# Mutating an antibody against a bacterial FeoA domain protein

The binder covers a mixed surface on a bacterial FeoA domain protein: a hydrophobic patch of strands, several aspartates, the N-terminus and a glycine-rich loop leading into a helix. The binder is an antibody Fv. Every structure and binding outcome here is computed, with nothing measured.

Target: MSLTDVQGGKRVRFVAVDGGRVLQGRLAALGLVPGAEIQVVQNEGRGPVILSVGSSRMALGRGMADKILVI

Starting design: VH: EVQLVESGGGVVQPGGSLRLSCAASGFPFEETFMHWVRQAPGKGLEWVSVIASFGDISYYADSVKGRFSISRDDSKNSLYLQMNSLRTEDTALYYCAKQKFPPRIRGGRRRSVLAVWGQGTTVTVSS VL: QSVLTQPPSASGTPGQRVTISCSGSSSIIGRYGINWYQQLPGTAPKLLIYSDNKRASGVPDRFSGSKSGTSASLAISGLQSEDEADYYCAAIDNSFRGVFGGGTKLTVL

This is the structural model for those sequences.
Amino acid sequence: MSLTDVQGGKRVRFVAVDGGRVLQGRLAALGLVPGAEIQVVQNEGRGPVILSVGSSRMALGRGMADKILVI
Amino acid sequence: EVQLVESGGGVVQPGGSLRLSCAASGFPFEETFMHWVRQAPGKGLEWVSVIASFGDISYYADSVKGRFSISRDDSKNSLYLQMNSLRTEDTALYYCAKQKFPPRIRGGRRRSVLAVWGQGTTVTVSS
Amino acid sequence: QSVLTQPPSASGTPGQRVTISCSGSSSIIGRYGINWYQQLPGTAPKLLIYSDNKRASGVPDRFSGSKSGTSASLAISGLQSEDEADYYCAAIDNSFRGVFGGGTKLTVL
């Protein structure tokens, strides 16, 4: 599923990006690597998806979040 | 034009090993989830394994878990299936297939499909 | 036993409309996109329908898909002799695992 399908308060694992090498590299620099655990802090169905990876917290626009594939 | 060409099939005895290959062209292979699907003679399609893009995250059907290993070499646009401890029930035509993520349906979830298939390579396991 | 259930066979005469059903639990049929594949004799499967009702490129509009509750259907109108093939419904689950129906052999009489 994509990150935009994940309810706030859930934990998921990063699998891949639906995108090219440039996007893959940018997400890896943010700690979004294969197998990384993601805590979805907030997803209200509109606006950015707020997530935590390790001790870092970040906001992703919905277009970007939709390209992040998780389980 | 997208092309997938499987090879490496053959005849082996139970307990033997084979390594299947799938040569891919016409699409950005490293960005693509790839699958193996098999079809026993006169039977239906059975999903075997998937490997994610940009890495080595993989999943297996329960019937092959622990015996089969999917891998990829993005520099060669190649997908592999290492098959160990082969059994007679592994006899089948083995296809590689390219996954696609169609555009999200408004208000719906992300969807997935095996969009393009190779011609298959035959594996026969007999004593 | 397959998680997606199809009748093992179907038949029709040229010009008729036939339907092939695909039954499953609401947790599969209602959750995932249902895809349909055509497998002509001696050939690899070919995508016909994806995301329940979208035709793949080059597929004639006489092929259509639908979904309701615990069932999906492939409909073929204006049946032609070249439509004689095996047909599979399928899905990819949230863990990227493939699921196939048992297949339906369509005979054109």

Numbering is sequential within each chain. Binder residues are marked VH or VL; all others are the target's. The baseline is the best design so far.

## VH R109G and R110L

Would this mutant bind more weakly than the starting baseline, or more strongly?

Result: Far more weakly, the prediction says. VH Arg109 rests against Asp5, while VH Arg110 forms salt bridges with Asp18 and Asp66. The mutant has no reliable pose, plausibly because neither replacement complements these acids.

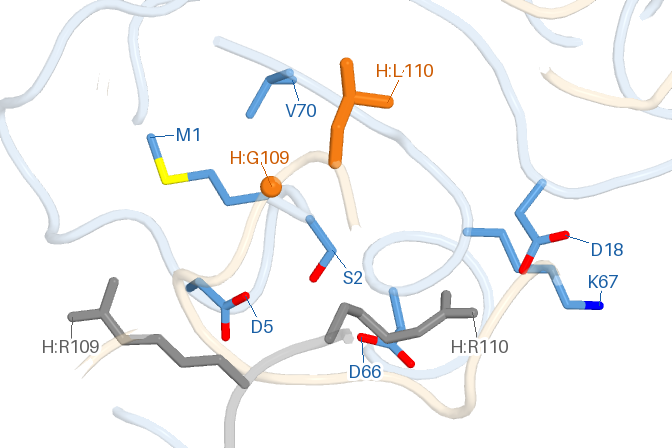
VH R109G and R110L overlaid on the baseline pose, with old side chains gray, new ones orange, and target residues, including Asp5, Asp18 and Asp66, blue. In every panel, a dashed line is a polar contact in that particular model; the text counts only contacts that most of the models share.

## VH R104S, VL N94Y and VL S95R

Are these mutations worth keeping?

Result: No, predicted binding declines steeply. Serine cannot reproduce VH Arg104's salt bridges to Asp5 and Asp66. The VL changes beside Met1 and Ile71 may contribute, and the new contacts are uncertain.

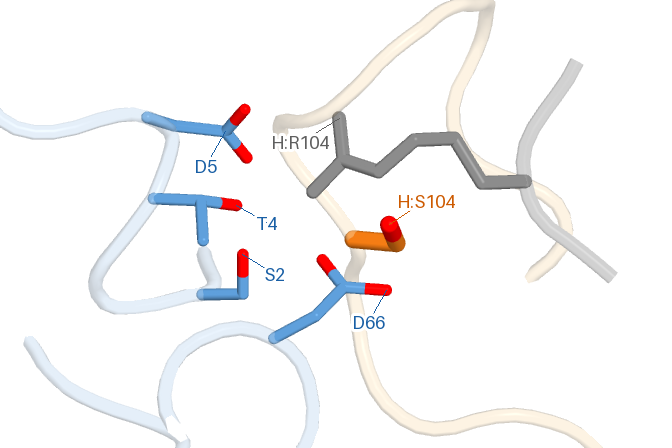
VH R104S overlaid near Ser2, Thr4, Asp5 and Asp66.

## VH R109Y and R110L

Is this pair deleterious to binding?

Result: Yes, severely, as modelled. With tyrosine instead of glycine at VH 109, the binder still lacks a dependable placement, suggesting that bulk cannot replace the two lost charges.

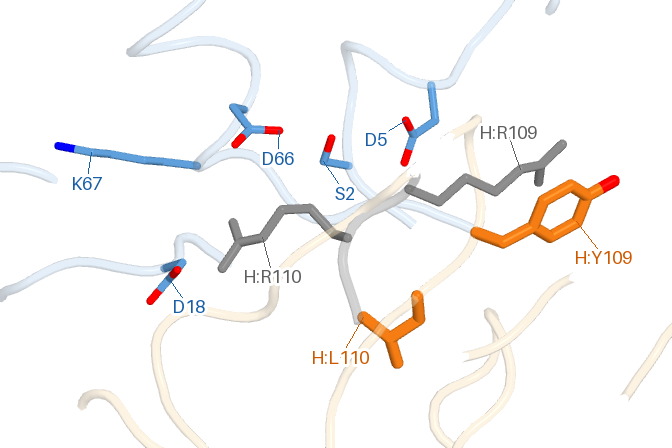
VH R109Y and R110L overlaid near Asp5, Asp18 and Asp66.

## VH F54I and R104V

Would switching to this mutant improve the binder?

Result: No, a major setback is predicted, with no convincing pose. It removes both the ring lying against Val17, Gly20, Arg21 and Gln24 and a salt-bridging arginine. Either loss could be responsible.

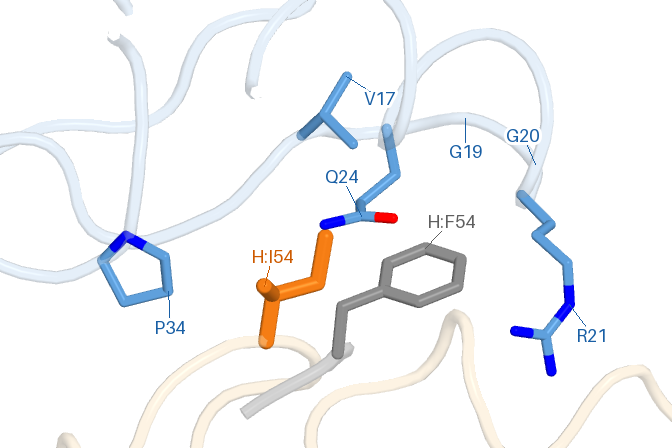
VH F54I overlaid near Val17, Arg21 and Gln24.

## VH F101G

Does this mutation weaken the interaction?

Result: Yes, the computed interaction weakens greatly. VH Phe101 sits against Asp18 and Leu69, and with glycine the pose becomes uncertain. The ring probably supplies needed packing, though glycine may also loosen CDR-H3.

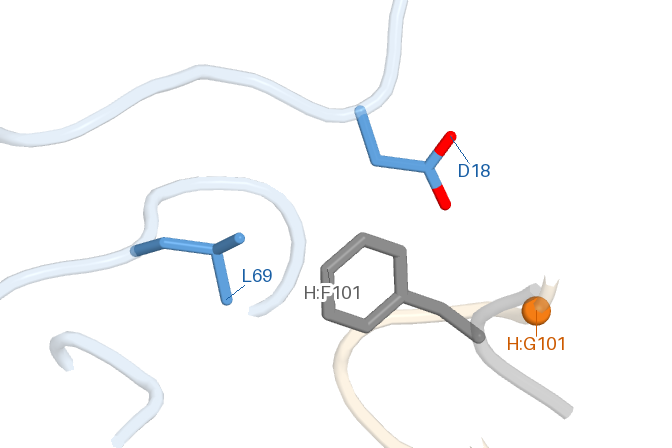
VH F101G beside Asp18 and Leu69.

## VH F33S, F101H and R110Q

Would this mutant bind more weakly or more strongly?

Result: Much weaker binding is expected, and no clear pose emerges. VH Phe33 covers Val15, Ala16 and Leu69. Making both phenylalanines polar likely erodes hydrophobic packing, while glutamine cannot form salt bridges.

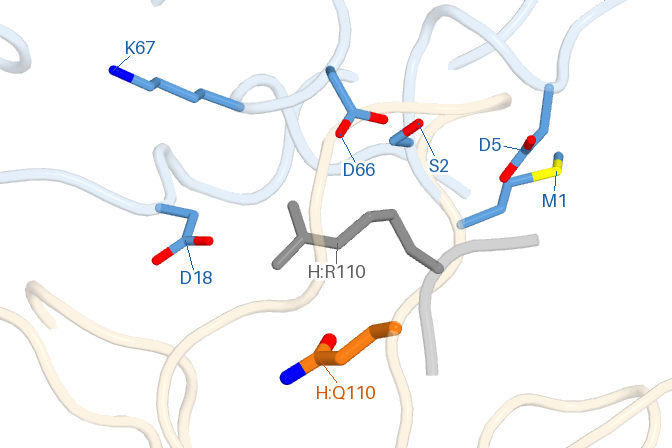
VH R110Q overlaid near Asp18 and Asp66.

## VH S53G, F101T and R110S

Is this combination worth adopting?

Result: No, modelled binding falls sharply, leaving the placement unresolved. VH Ser53 only grazes Ala16 and Val17, so the lost ring and arginine are the likelier causes.

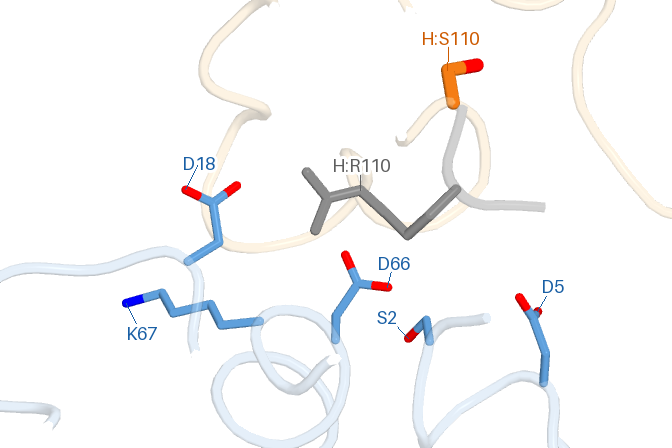
VH R110S beside Asp18 and Asp66.

## VH G108R and VL N94D

Are these mutations harmful to binding?

Result: No, they are predicted to help, and both enter the baseline. VL Asp94 keeps asparagine's contact with Met1 and adds a hydrogen bond between their backbones. VH 108 merely brushes Asp5 before and after, though positive charge may suit that acidic neighborhood. Neither mutation can be credited alone.

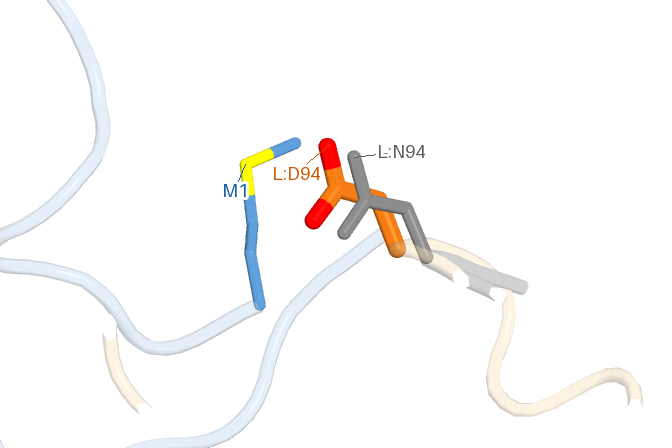
VL N94D beside Met1.

## VL F96Y

Would this mutant improve on the new baseline?

Result: No, it is a lateral move in the prediction and is not kept. VL Phe96 contacts Val15 and Leu69. Tyrosine contacts Val15 and Val70 and hydrogen-bonds to the Met1 and Val70 backbones. The cost of desolvating its hydroxyl may offset those bonds.

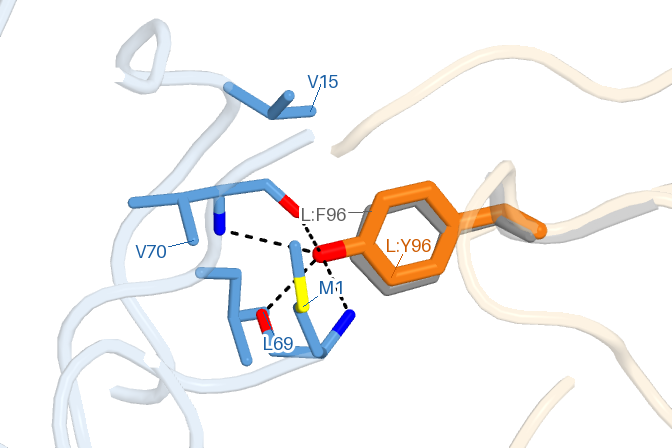
VL F96Y among Met1, Val15, Leu69 and Val70.

## VH E31Y, VH Y59F and VL F96D

Do these mutations weaken the interaction?

Result: Yes, drastically, in a prediction that yields no trustworthy pose. In the baseline, VH Glu31 meets Gly20 and VH Tyr59 meets Ile71. Placing a charge where VL Phe96 touches hydrophobic residues is a plausible cause, though it is not tested alone.

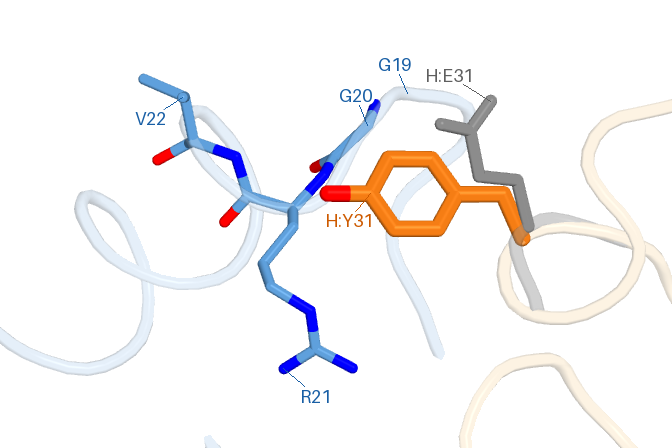
VH E31Y overlaid near Gly19, Gly20 and Arg21.

## VH I57T, R104K and R109N

Would binding be weaker or stronger with these three?

Result: Far weaker, as computed, with the new contacts unknown. Lysine retains the charge but may miss VH Arg104's hydrogen bonds to Ser2 and Thr4. Packing by VH Ile57 on Val15 and Pro34, and by VH Arg109 on Asp5, may also suffer.

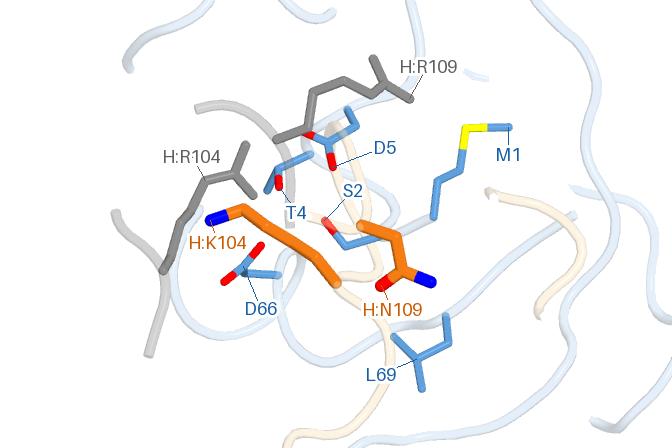
VH R104K and R109N overlaid near Thr4, Asp5 and Asp66.

## VL K54Q, F96Y and G98A

Is this set worth keeping?

Result: Yes, predicted binding improves, and all three join the baseline. VL Tyr96 again bonds to the Met1 and Val70 backbones, while VH Arg104 loses its bond to Ser2. VL 54 and 98 make no lasting target contact before or after. Since tyrosine alone is neutral, one or both apparently matter, in a way the contacts do not explain.

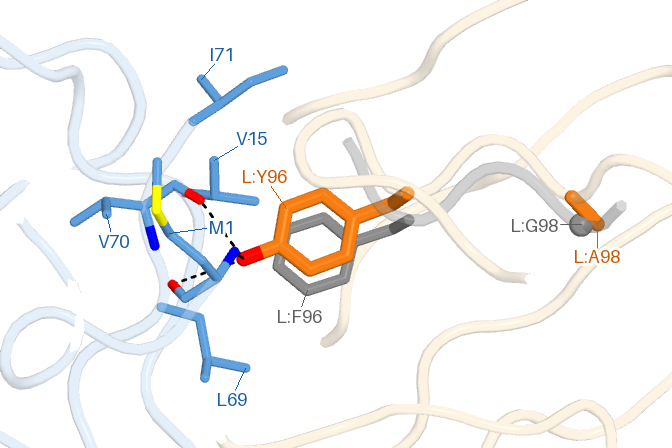
VL F96Y and G98A, shown with Met1, Val15 and Val70.

## VH F54Y and VL D94K

Would adopting this mutant improve the binder?

Result: No, it is a predicted setback. VH Tyr54 gains hydrogen bonds to the Gly19 and Arg21 backbones but stops packing against Gly20. VL Lys94 leaves Met1 and only skims Val70 and Ile71. These losses may outweigh the gains, which include VH Phe101 touching Asp18.

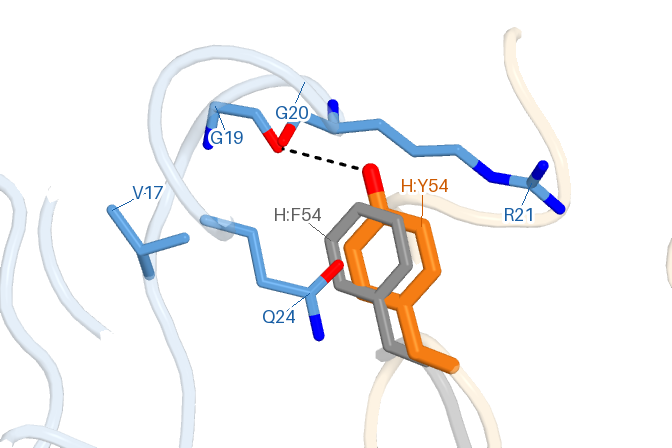
VH F54Y beside Gly19, Gly20, Arg21 and Gln24.

## VH F101V and R110Y

Does this pair loosen the interaction?

Result: Yes, modelled binding is far weaker, without a settled pose. Valine may not reach Leu69 as phenylalanine does, and tyrosine lacks the charge that pairs with Asp18 and Asp66.

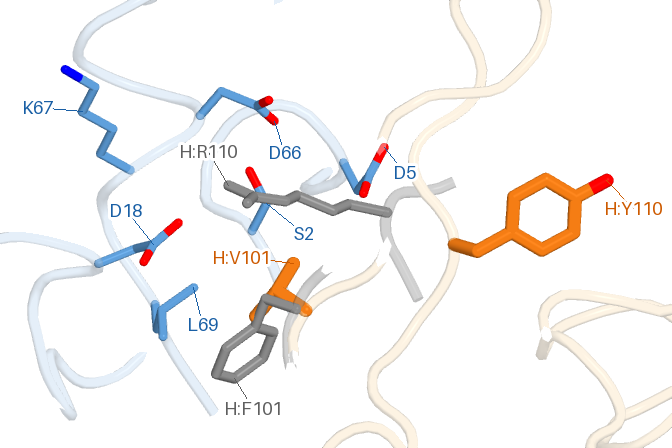
VH F101V and R110Y overlaid near Asp18, Asp66 and Leu69.

## VH G55S

Would this mutant bind less tightly than the baseline, or more?

Result: More tightly, by prediction, and it becomes the baseline. Glycine makes no consistent contact, whereas VH Ser55 nestles against Pro34. The small side chain probably extends the interface and may steady CDR-H2.

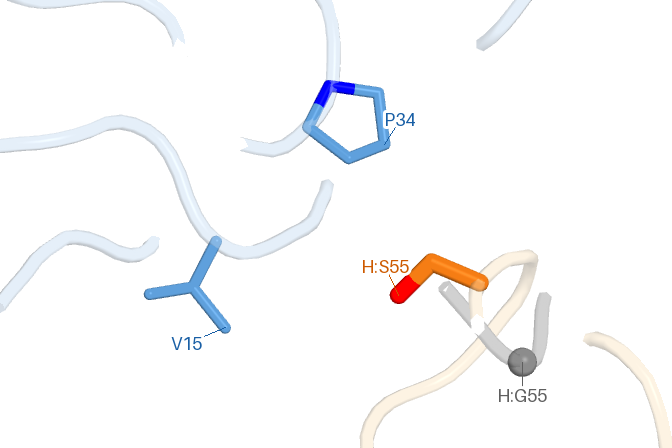
VH G55S, shown with Val15 and Pro34.

## VL D94R

Is this charge reversal worth keeping?

Result: No, computed binding declines. VL Arg94 still touches Met1 but loses the backbone hydrogen bond. Together with the earlier lysine mutant, this suggests that long, positive side chains fit poorly beside the target's N-terminus.

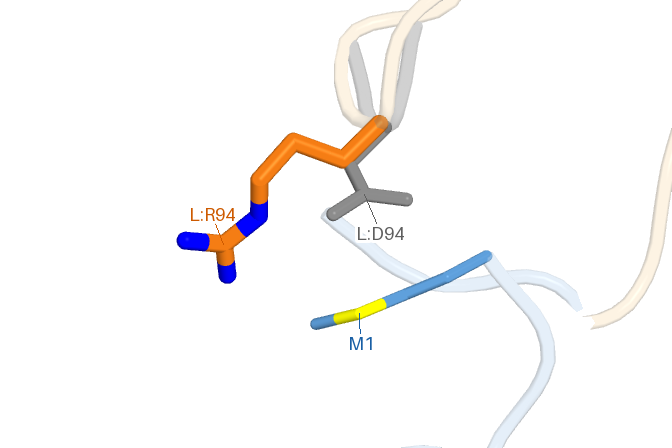
VL D94R beside Met1.

## VH F33L, VH A115S and VL I92V

Is this trio deleterious?

Result: Yes, a large loss is predicted. VH Leu33 loses Leu69 and scarcely reaches Val15 and Ala16; the other two positions have no stable target contact. CDR-H2 gains contacts with Val15 and Ala16 but sheds others with Gly20, Arg21 and Pro34, perhaps shifting to fill the ring's space.

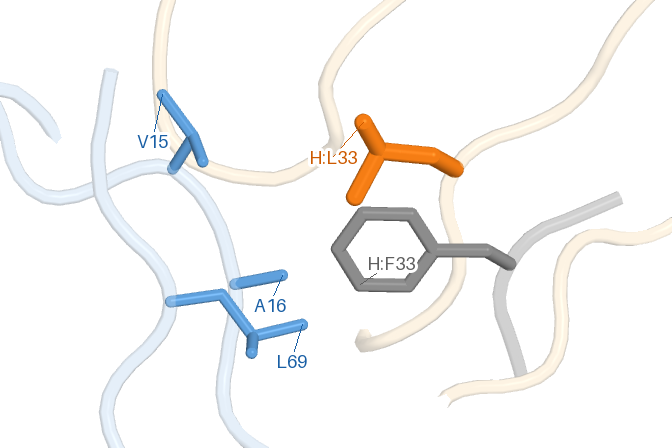
VH F33L, shown with Val15, Ala16 and Leu69.

## VH F33L, S53N and S55G

Would this mutant be an upgrade on the baseline?

Result: No, the predicted setback is large. VH Leu33 retains only Val15, whose backbone VH Asn53 now hydrogen-bonds. VH Gly55 and VH Ile57 lose Pro34, and VH Phe54 trades Gly20 and Arg21 for Phe14 and Pro34. The new contacts apparently cannot repay the disrupted packing.

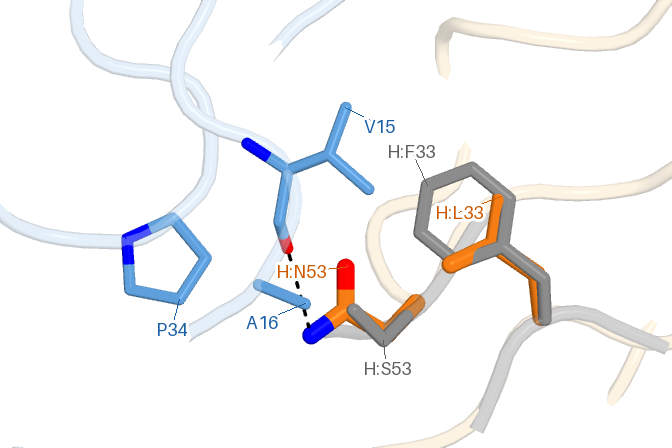
VH F33L and S53N near Val15, Ala16 and Pro34, with the baseline overlaid on the new pose.

## What does this target want from a binder?

The best design carries VH G55S and G108R with VL K54Q, N94D, F96Y and G98A. It is predicted to bind far better than the start, through a confidently modelled interface.

Final design: VH: EVQLVESGGGVVQPGGSLRLSCAASGFPFEETFMHWVRQAPGKGLEWVSVIASFSDISYYADSVKGRFSISRDDSKNSLYLQMNSLRTEDTALYYCAKQKFPPRIRGRRRRSVLAVWGQGTTVTVSS VL: QSVLTQPPSASGTPGQRVTISCSGSSSIIGRYGINWYQQLPGTAPKLLIYSDNQRASGVPDRFSGSKSGTSASLAISGLQSEDEADYYCAAIDDSYRAVFGGGTKLTVL

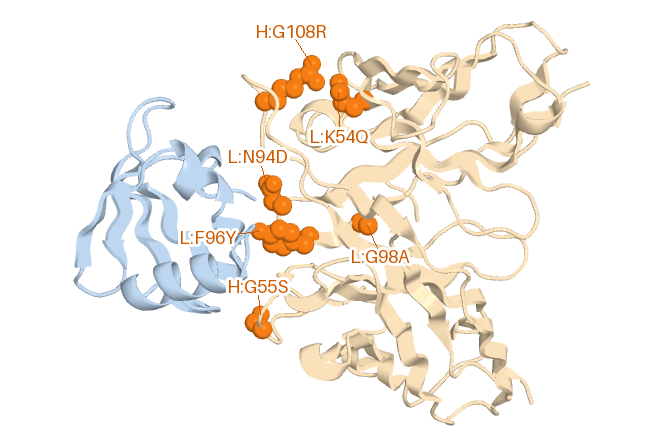
The final complex, with the target pale blue, the binder pale orange and mutated side chains as orange spheres.

The predictions favor arginines at VH 104 and 110 to engage Asp5, Asp18 and Asp66, with VH Arg109 alongside, although none is mutated alone. They favor phenylalanines at VH 33 and 101 over the patch formed by Val15, Ala16 and Leu69, and at VH 54 against Gly20 and the adjoining helix. Around these, they prefer a small serine at VH 55 against Pro34, aspartate at VL 94 beside Met1, and an aromatic ring at VL 96 on Val15.

They argue against neutralizing those arginines, replacing the rings with smaller side chains, or putting positive charge at VL 94. Extra hydrogen bonds alone do not guarantee better predicted binding, and every predicted gain leaves the salt-bridging arginines and aromatic rings in place.